# Editing a minibinder against Immunity protein 8

Target, Immunity protein 8 from Neisseriaceae: MAKAIEIISPNEIYSDLIFKDPVPPHTIEYKMINLELKAINLYDCAFEDFVPEIKDNFCVGIDLDIGTDDSDAADIFSVRICSPKWILHNCFQNQRVKWGAGMMIMNEFNHSVIKSEIEKILKECSKETWEKSLTYLLRFFSWEFEDYQC

Starting binder: MSEEEKVIIQLRRSPVSKDNIKMFDELIDQVEQLAEVTKDEEFKERLEELLEYLEENAEEFKKMEDKKQRVFIHRAKVELRSIAKEILFQ

Computed backbone of the complex, before any changes:
Amino acid sequence: MAKAIEIISPNEIYSDLIFKDPVPPHTIEYKMINLELKAINLYDCAFEDFVPEIKDNFCVGIDLDIGTDDSDAADIFSVRICSPKWILHNCFQNQRVKWGAGMMIMNEFNHSVIKSEIEKILKECSKETWEKSLTYLLRFFSWEFEDYQC
Amino acid sequence: MSEEEKVIIQLRRSPVSKDNIKMFDELIDQVEQLAEVTKDEEFKERLEELLEYLEENAEEFKKMEDKKQRVFIHRAKVELRSIAKEILFQ
Repeated sequence: MAKAIEIISPNEIYSDLIFKDPVPPHTIEYKMINLELKAINLYDCAFEDFVPEIKDNFCVGIDLDIGTDDSDAADIFSVRICSPKWILHNCFQNQRVKWGAGMMIMNEFNHSVIKSEIEKILKECSKETWEKSLTYLLRFFSWEFEDYQC
Repeated sequence: MSEEEKVIIQLRRSPVSKDNIKMFDELIDQVEQLAEVTKDEEFKERLEELLEYLEENAEEFKKMEDKKQRVFIHRAKVELRSIAKEILFQ
């Protein structure tokens, strides 16, 4: 990244990080990138070891290492895995409306279903460039350089 | 663009691999690089404390099973990137 960041706005720093194109705008790339889930991480244990205390009443944040299949590089994204019962009991204490951004809602926690659903989403978000793919990823996941609001 | 911002942008290029030792060594290098260019004394001290923590635990890390190594790396990476985010956005 060679562009100097002279503008103070946090949104413009994110724009340079998200939308910088190292190739002139009139150059067209026809090859689709292939997003790849490199790892699913938790802070306190390995993902494969996590079991919610109550199988239909949980909300757990997970971190995702997402990159492309031709590189080992990855950015950190996150999403909350929440059950409807947890949402009902916890999200309406101080608000009448809850927007579901950054949530994967499932009734029973299941490691393979979570992984499979994320991989399906990554395939749908894979576009011509990393920058384009990132704009679609942000519909589902929080990116590490954005505020968490899950 | 400040030297801090250049280093933080490069953090995105860190490999994710099945070689936990390699990832640990690269994490140390990243903490060192950011600490060296950081001018704010409070952030610099936090980065140096993280570096010391990683170095003090390096021999024990090598003895950990794979799952514990992965969790250790993830915790340290999240700490580094949290500090980097604070540097970028105050």

Every structure below, and every gain, loss or neutral effect, is computed rather than measured.

## P15K+K67Y+F89W

The starting binder is the first parent sequence. Its P15 touches target D72, K67 forms a salt bridge with target D49, and F89 meets target I13. What do these edits do?

Prediction: The variant is far less likely to bind, by the model. It has no reliable placement, so the cause is unclear.

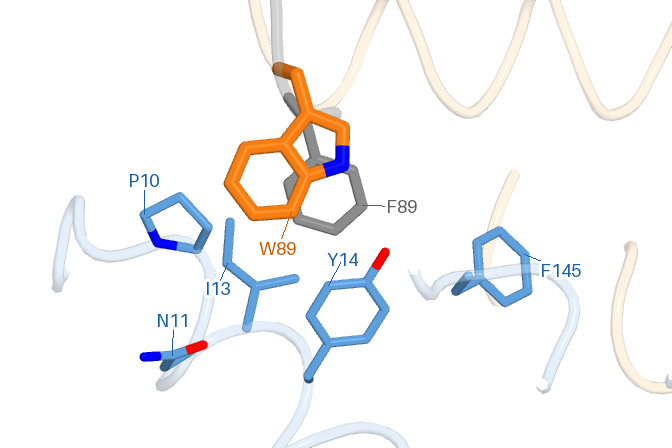
F89W overlaid on the parent pose near target I13 and F145, with the old side chain gray, the new one orange and target residues blue. Throughout, dashed lines are the polar contacts of just the one model drawn; the description keeps to bonds found in a majority of the models.

## R13L+H74R

R13 grazes target A73, while H74 touches target N41 and hydrogen-bonds to target D63. How do leucine and arginine compare?

Prediction: The modelled interface deteriorates. L13 stays marginal, and R74 keeps only N41. The binder shifts and K77 loses its salt bridge to target D65. Arginine may be too long to replace histidine here.

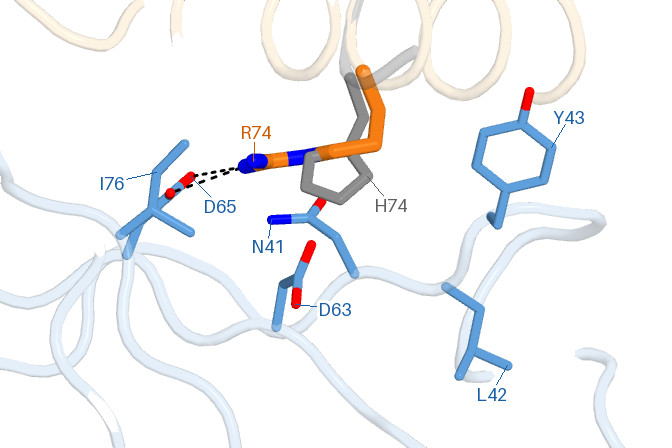
H74R near target N41, D63 and D65.

## K77R+V78L

K77 pairs with target D65 and touches target I76; V78 hardly reaches target D63. What follows from lengthening both?

Prediction: The pair is expected to help, and this becomes the parent sequence. R77 keeps both partners, and L78 reaches target Y43, plausibly adding hydrophobic contact. The binder shifts, bringing L88 to target Y148 and F89 to target D147. Neither edit is tested alone.

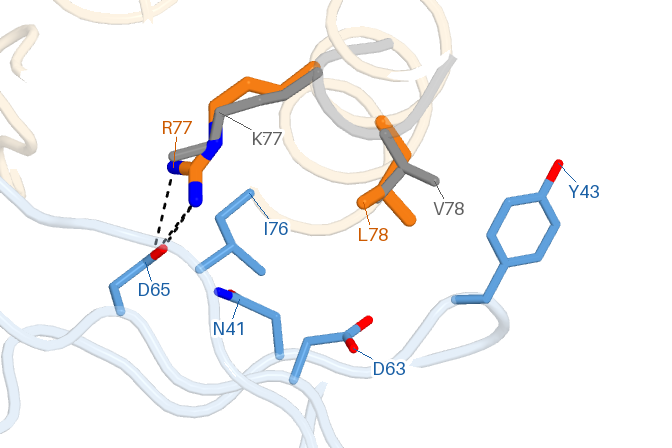
K77R+V78L with target Y43, D65 and I76.

## S14G+R81H+F89M

S14 skims target D72 to A74, R81 touches target I76 and pairs with target E144, and F89 meets target D147 and Y148. How does this variant fare?

Prediction: It is predicted to impair binding severely. The binder moves, G14 makes a backbone hydrogen bond to target Q149, and neither H81 nor M89 holds a contact. The loss may reflect that displacement more than any one side chain.

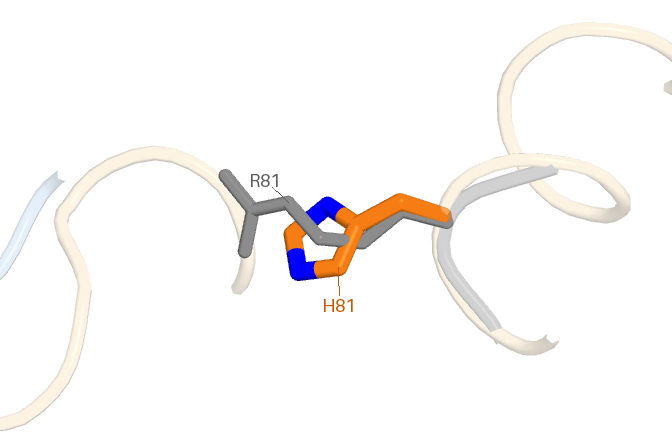
R81H with the old binder overlaid on the new pose, and no target residue near enough to draw.

## K67Q+H74L+R75H

K67 and R75 form salt bridges with target D49 and D44, and H74 hydrogen-bonds to target D63. What happens with less charged side chains?

Prediction: The modelled interface deteriorates sharply. All these links vanish, although L74 still touches target N41 and L42, and H75 holds target Y43. Packing alone seems insufficient on this acidic surface.

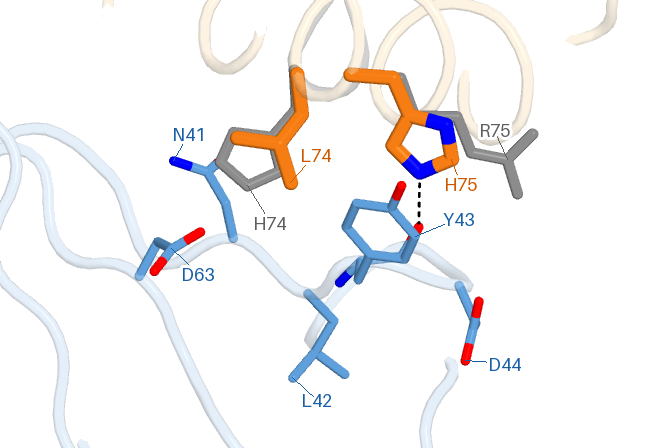
H74L+R75H beside target Y43, D44 and D63.

## R12E+P15E+H74D

R12 pairs with target D75 and lies against target W143 and F145. P15 and H74 meet target D72 and D63. What do acids do here?

Prediction: These edits are expected to hurt greatly, and the model cannot place the binder with confidence. Each puts negative charge where a target aspartate was contacted, so repulsion is a likely cause.

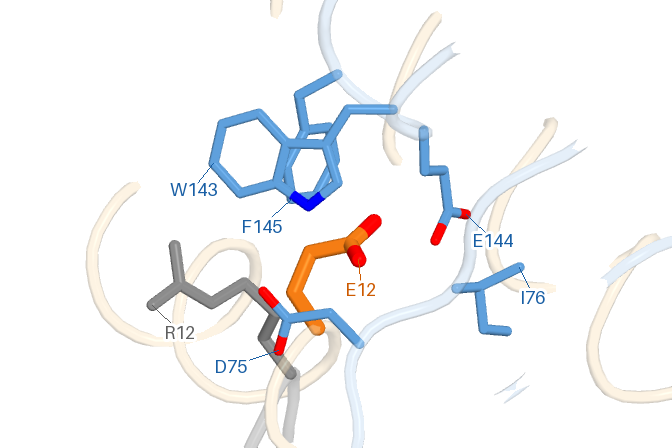
R12E near target D75, W143 and F145.

## V16A+Q30E

V16 touches target D65 and A74, and its backbone hydrogen-bonds to that of target D72. Q30 has no lasting target contact. What is the effect?

Prediction: By the model, binding is much less likely. The binder sits differently, with A16 against target Y148 and E30 still free. Valine's bulk may help seat the loop, though Q30E could also contribute.

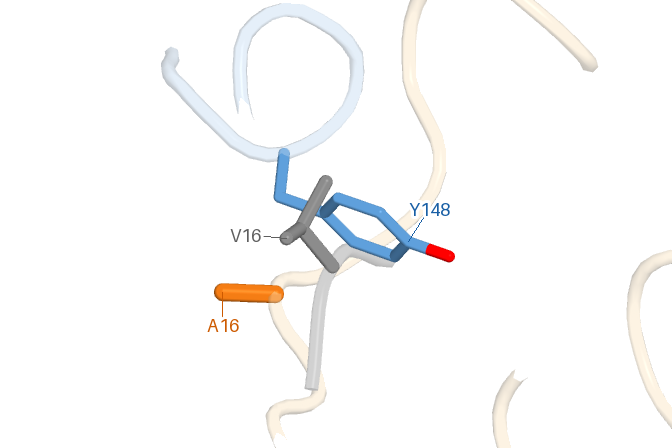
V16A near target Y148, with the old binder overlaid on the new pose.

## R12V+L78F+R81Q

R12 and R81 pair with target D75 and E144, and L78 rests against target Y43. How do these replacements perform?

Prediction: The variant is predicted to impair binding greatly. V12 keeps only target F145, Q81 keeps only target I76, and F78 scarcely reaches Y43. The lost salt bridges are a likely cost, and the larger ring adds no packing.

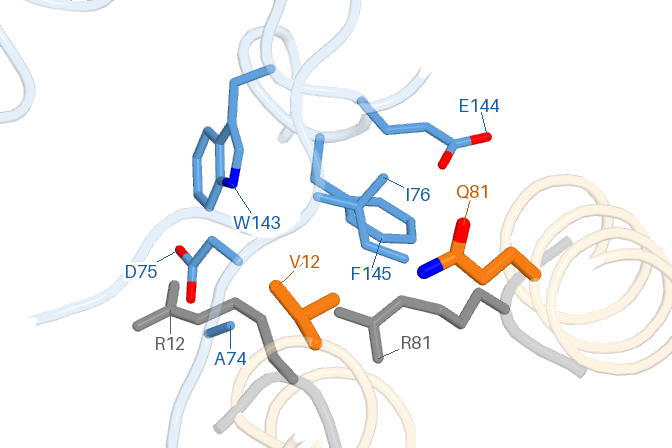
R12V+R81Q near target D75, I76, E144 and F145.

## P15R+K85A

P15 touches target D72, and K85 hydrogen-bonds to the backbone of target E144. What does relocating a positive charge do?

Prediction: It is expected to hurt badly, and no dependable pose emerges. Arginine might seem suited to D72, but proline's rigidity may matter more. The loss of K85 could equally be responsible.

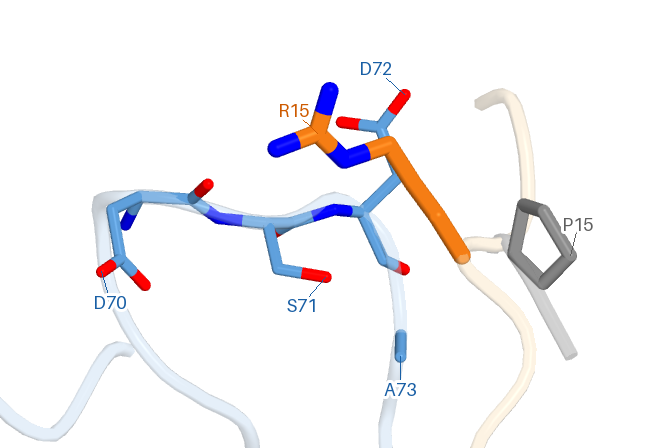
P15R overlaid on the parent pose, beside target D70 to A73.

## S14V+V71M+F89H

S14 brushes target D72 to A74, V71 touches target C45, and F89 meets target D147 and Y148. What do these edits bring?

Prediction: The modelled interface deteriorates greatly. V14 stays marginal and H89 keeps only D147. M71 extends to target D44, which loses its salt bridge with R75, so methionine may crowd that pairing.

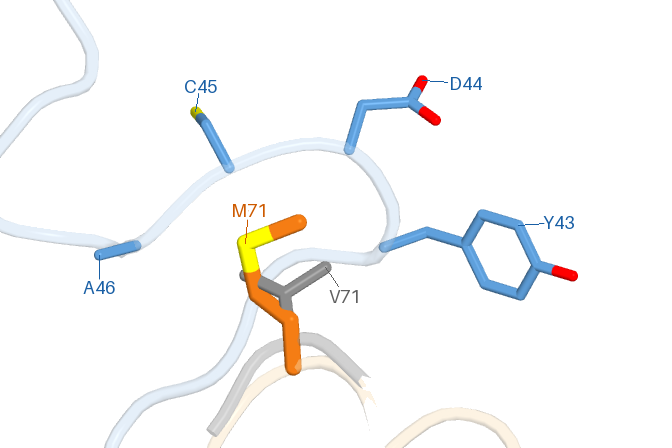
V71M beside target D44 and C45.

## E4L+R81H+F89A

E4 has no lasting target contact. R81 meets target I76 and E144, and F89 meets target D147 and Y148. How does this combination fare?

Prediction: The variant is more likely to bind, by the model, and becomes the parent sequence. H81 keeps I76, hydrogen-bonds to E144 and adds target F145. L4 stays free and A89 only grazes Y148, while S14 gains a backbone hydrogen bond with target A74. R81H made no contact alongside S14G+F89M, so its fit apparently depends on the accompanying edits.

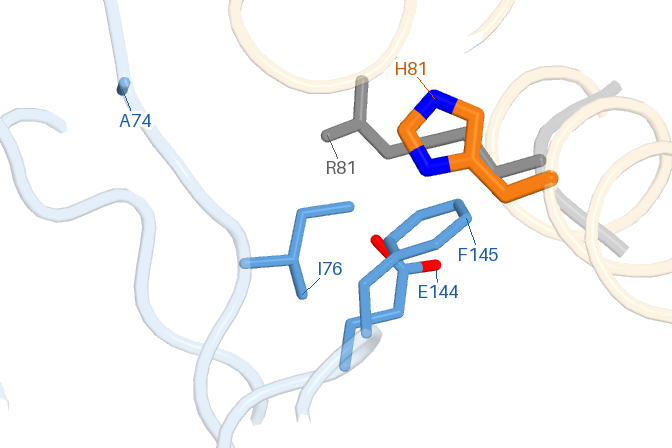
R81H with target I76, E144 and F145.

## S14G+E56D

The backbone of S14 hydrogen-bonds to target A74, and E56 has no regular target partner. Does trimming them matter?

Prediction: The edits are expected to hurt. G14 loses that bond, and D56 stays free. H74 also loses target L42, and H81 loses target F145. Glycine's flexibility may loosen the loop.

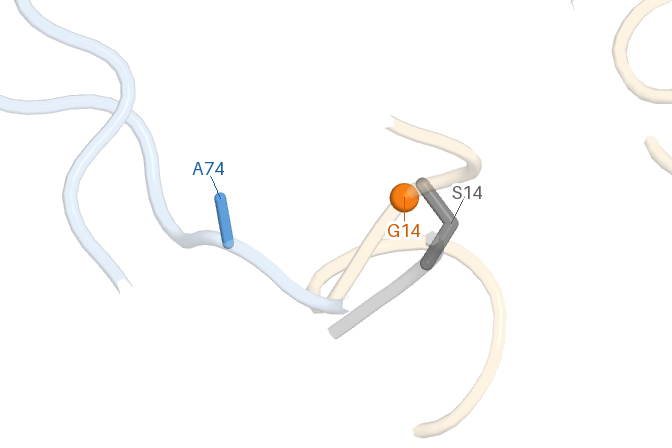
S14G near target A74, with the old binder overlaid on the new pose.

## R70N+H74S+R75I

R70 and R75 pair with target E48 and D44, and H74 hydrogen-bonds to target D63. What do smaller, neutral residues do?

Prediction: Binding becomes far less likely, by the model, which finds no trustworthy arrangement. Removing complementary charge and hydrogen bonds together probably undermines this stretch of helix 4.

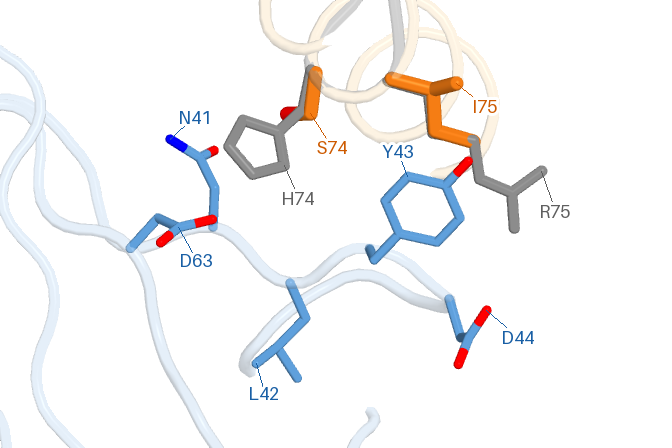
H74S+R75I overlaid on the parent pose near target N41, Y43, D44 and D63.

## S14G+K67S

S14 bonds to the backbone of target A74. K67 lies along target A46 and E48 and pairs with target D49. What results from shortening both?

Prediction: This is predicted to impair binding. The A74 bond and the salt bridge disappear, with S67 barely reaching the patch. The contacts with target L42 and F145 slip as in S14G+E56D, suggesting that glycine carries part of the cost.

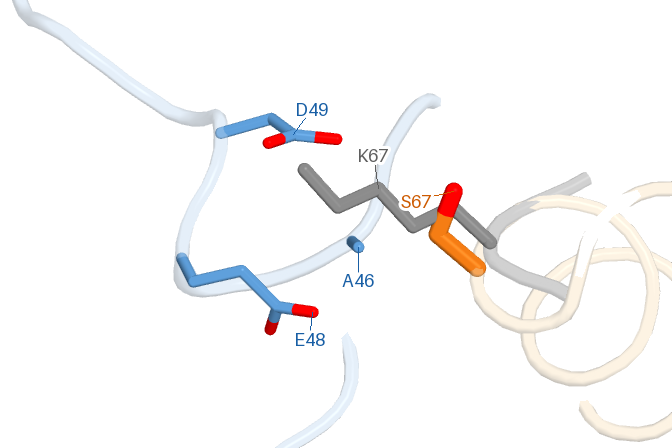
K67S near target A46, E48 and D49.

## M1P+S2T+A84I

None of these binder positions has a lasting target contact. What do the edits change?

Prediction: The modelled interface is about as good as before, and the parent sequence stays. P1 and T2 remain free. I84 reaches target F145 and K85 pairs with target E144, but R12 loses its salt bridge to target D75, perhaps cancelling the gains.

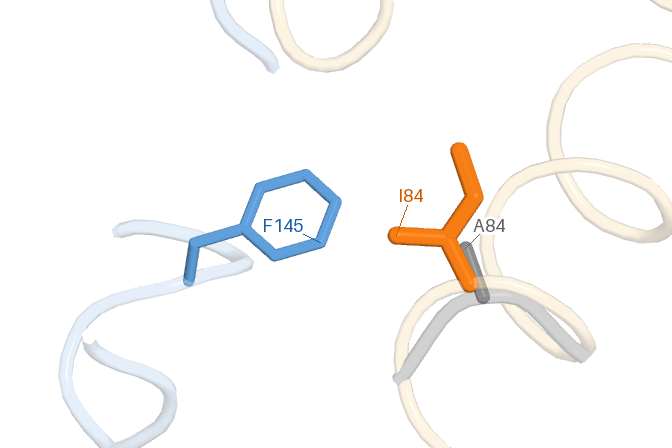
A84I beside target F145.

## R13I+R75E+A89L

In the parent sequence, R13 pairs with target D75, R75 pairs with target D44, and A89 grazes target Y148. How does this variant compare?

Prediction: The modelled interface deteriorates steeply. L89 gains contact with Y148, but I13 loses its salt bridge. E75 hydrogen-bonds to the backbone of D44 while sitting near its like charge. Lost attraction and new repulsion probably outweigh the gain.

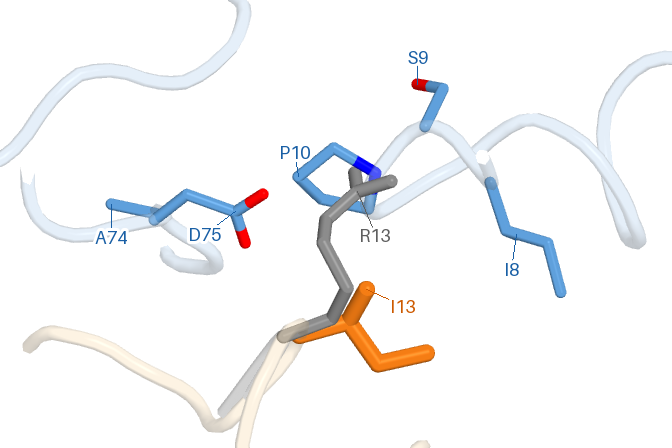
R13I near target I8, A74 and D75, with the old binder overlaid on the new pose.

## H74L+R77W+L88K

H74 bonds to target D63, R77 pairs with target D65, and L88 lies against target F145 and Y148. What does swapping polar and hydrophobic character do?

Prediction: It is expected to hurt severely, leaving the binder's position uncertain. Plausibly the aspartates lose their partners, while lysine suits the aromatic patch less well.

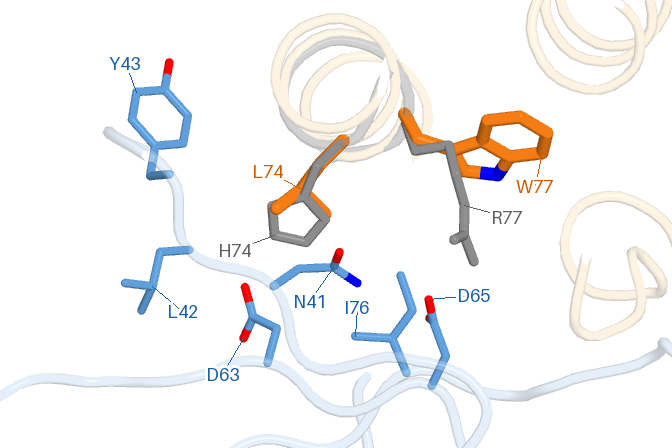
H74L+R77W overlaid on the parent pose near target D63, D65 and I76.

## R12I+V71K

R12 pairs with target D75 and touches target W143 and F145, while V71 meets target C45. What is the outcome?

Prediction: The model makes binding much less likely. The binder shifts, I12 keeps only F145, and K71 trades C45 for target D44 without forming a salt bridge. As with R12V, a branched side chain seems unable to serve both acidic and aromatic partners.

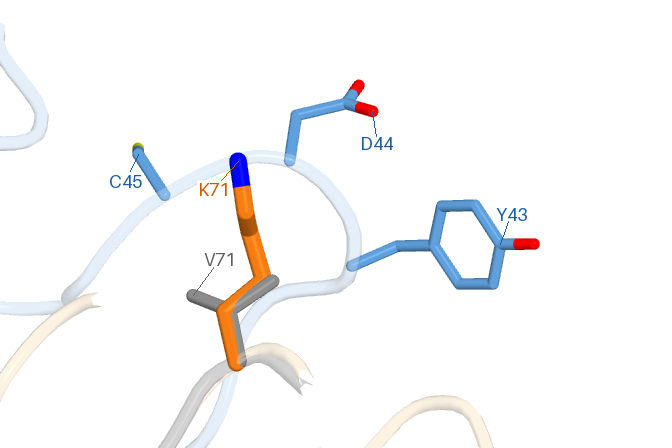
V71K near target D44 and C45, with the old binder overlaid on the new pose.

## The final design

The best design carries E4L+K77R+V78L+R81H+F89A. Its interface is modelled with confidence, and it is predicted to bind far better than the starting binder.

Final binder: MSELEKVIIQLRRSPVSKDNIKMFDELIDQVEQLAEVTKDEEFKERLEELLEYLEENAEEFKKMEDKKQRVFIHRARLELHSIAKEILAQ

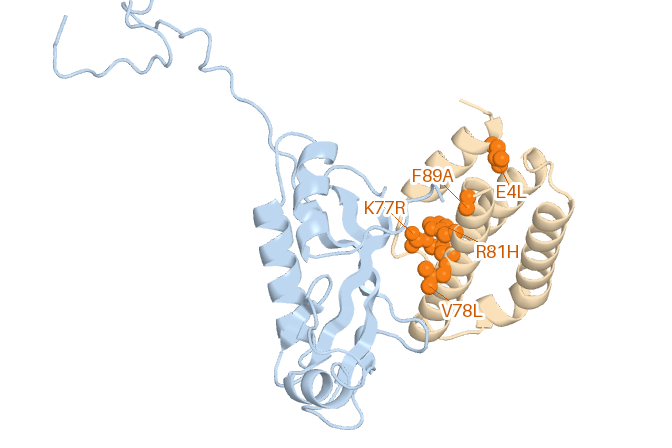
The final complex, with the target pale blue, the binder pale orange and side chains that differ from the start as orange spheres.

## What this target wants

The predictions favor positive side chains facing the target's acids: binder R12 and R13 at D75, K67 at D49, R70 at E48, R75 at D44 and R77 at D65. They favor histidine at binder position 74, bonding to target D63. In the final context, histidine also suits position 81, between target I76, E144 and F145, with binder K85 nearby.

Modest hydrophobic residues fill out the interface: binder V71 at target C45, L78 at Y43, and L88 at F145 and Y148. Position 89 needs no large ring. The binder's S14, P15 and V16 loop is best kept, with its backbone bonds to target A74 and D72.

The predictions disfavor acids facing target aspartates, loss of the positive charges, glycine at 14 and longer side chains at 71. Because every variant combines edits, these preferences are inferences rather than isolated effects.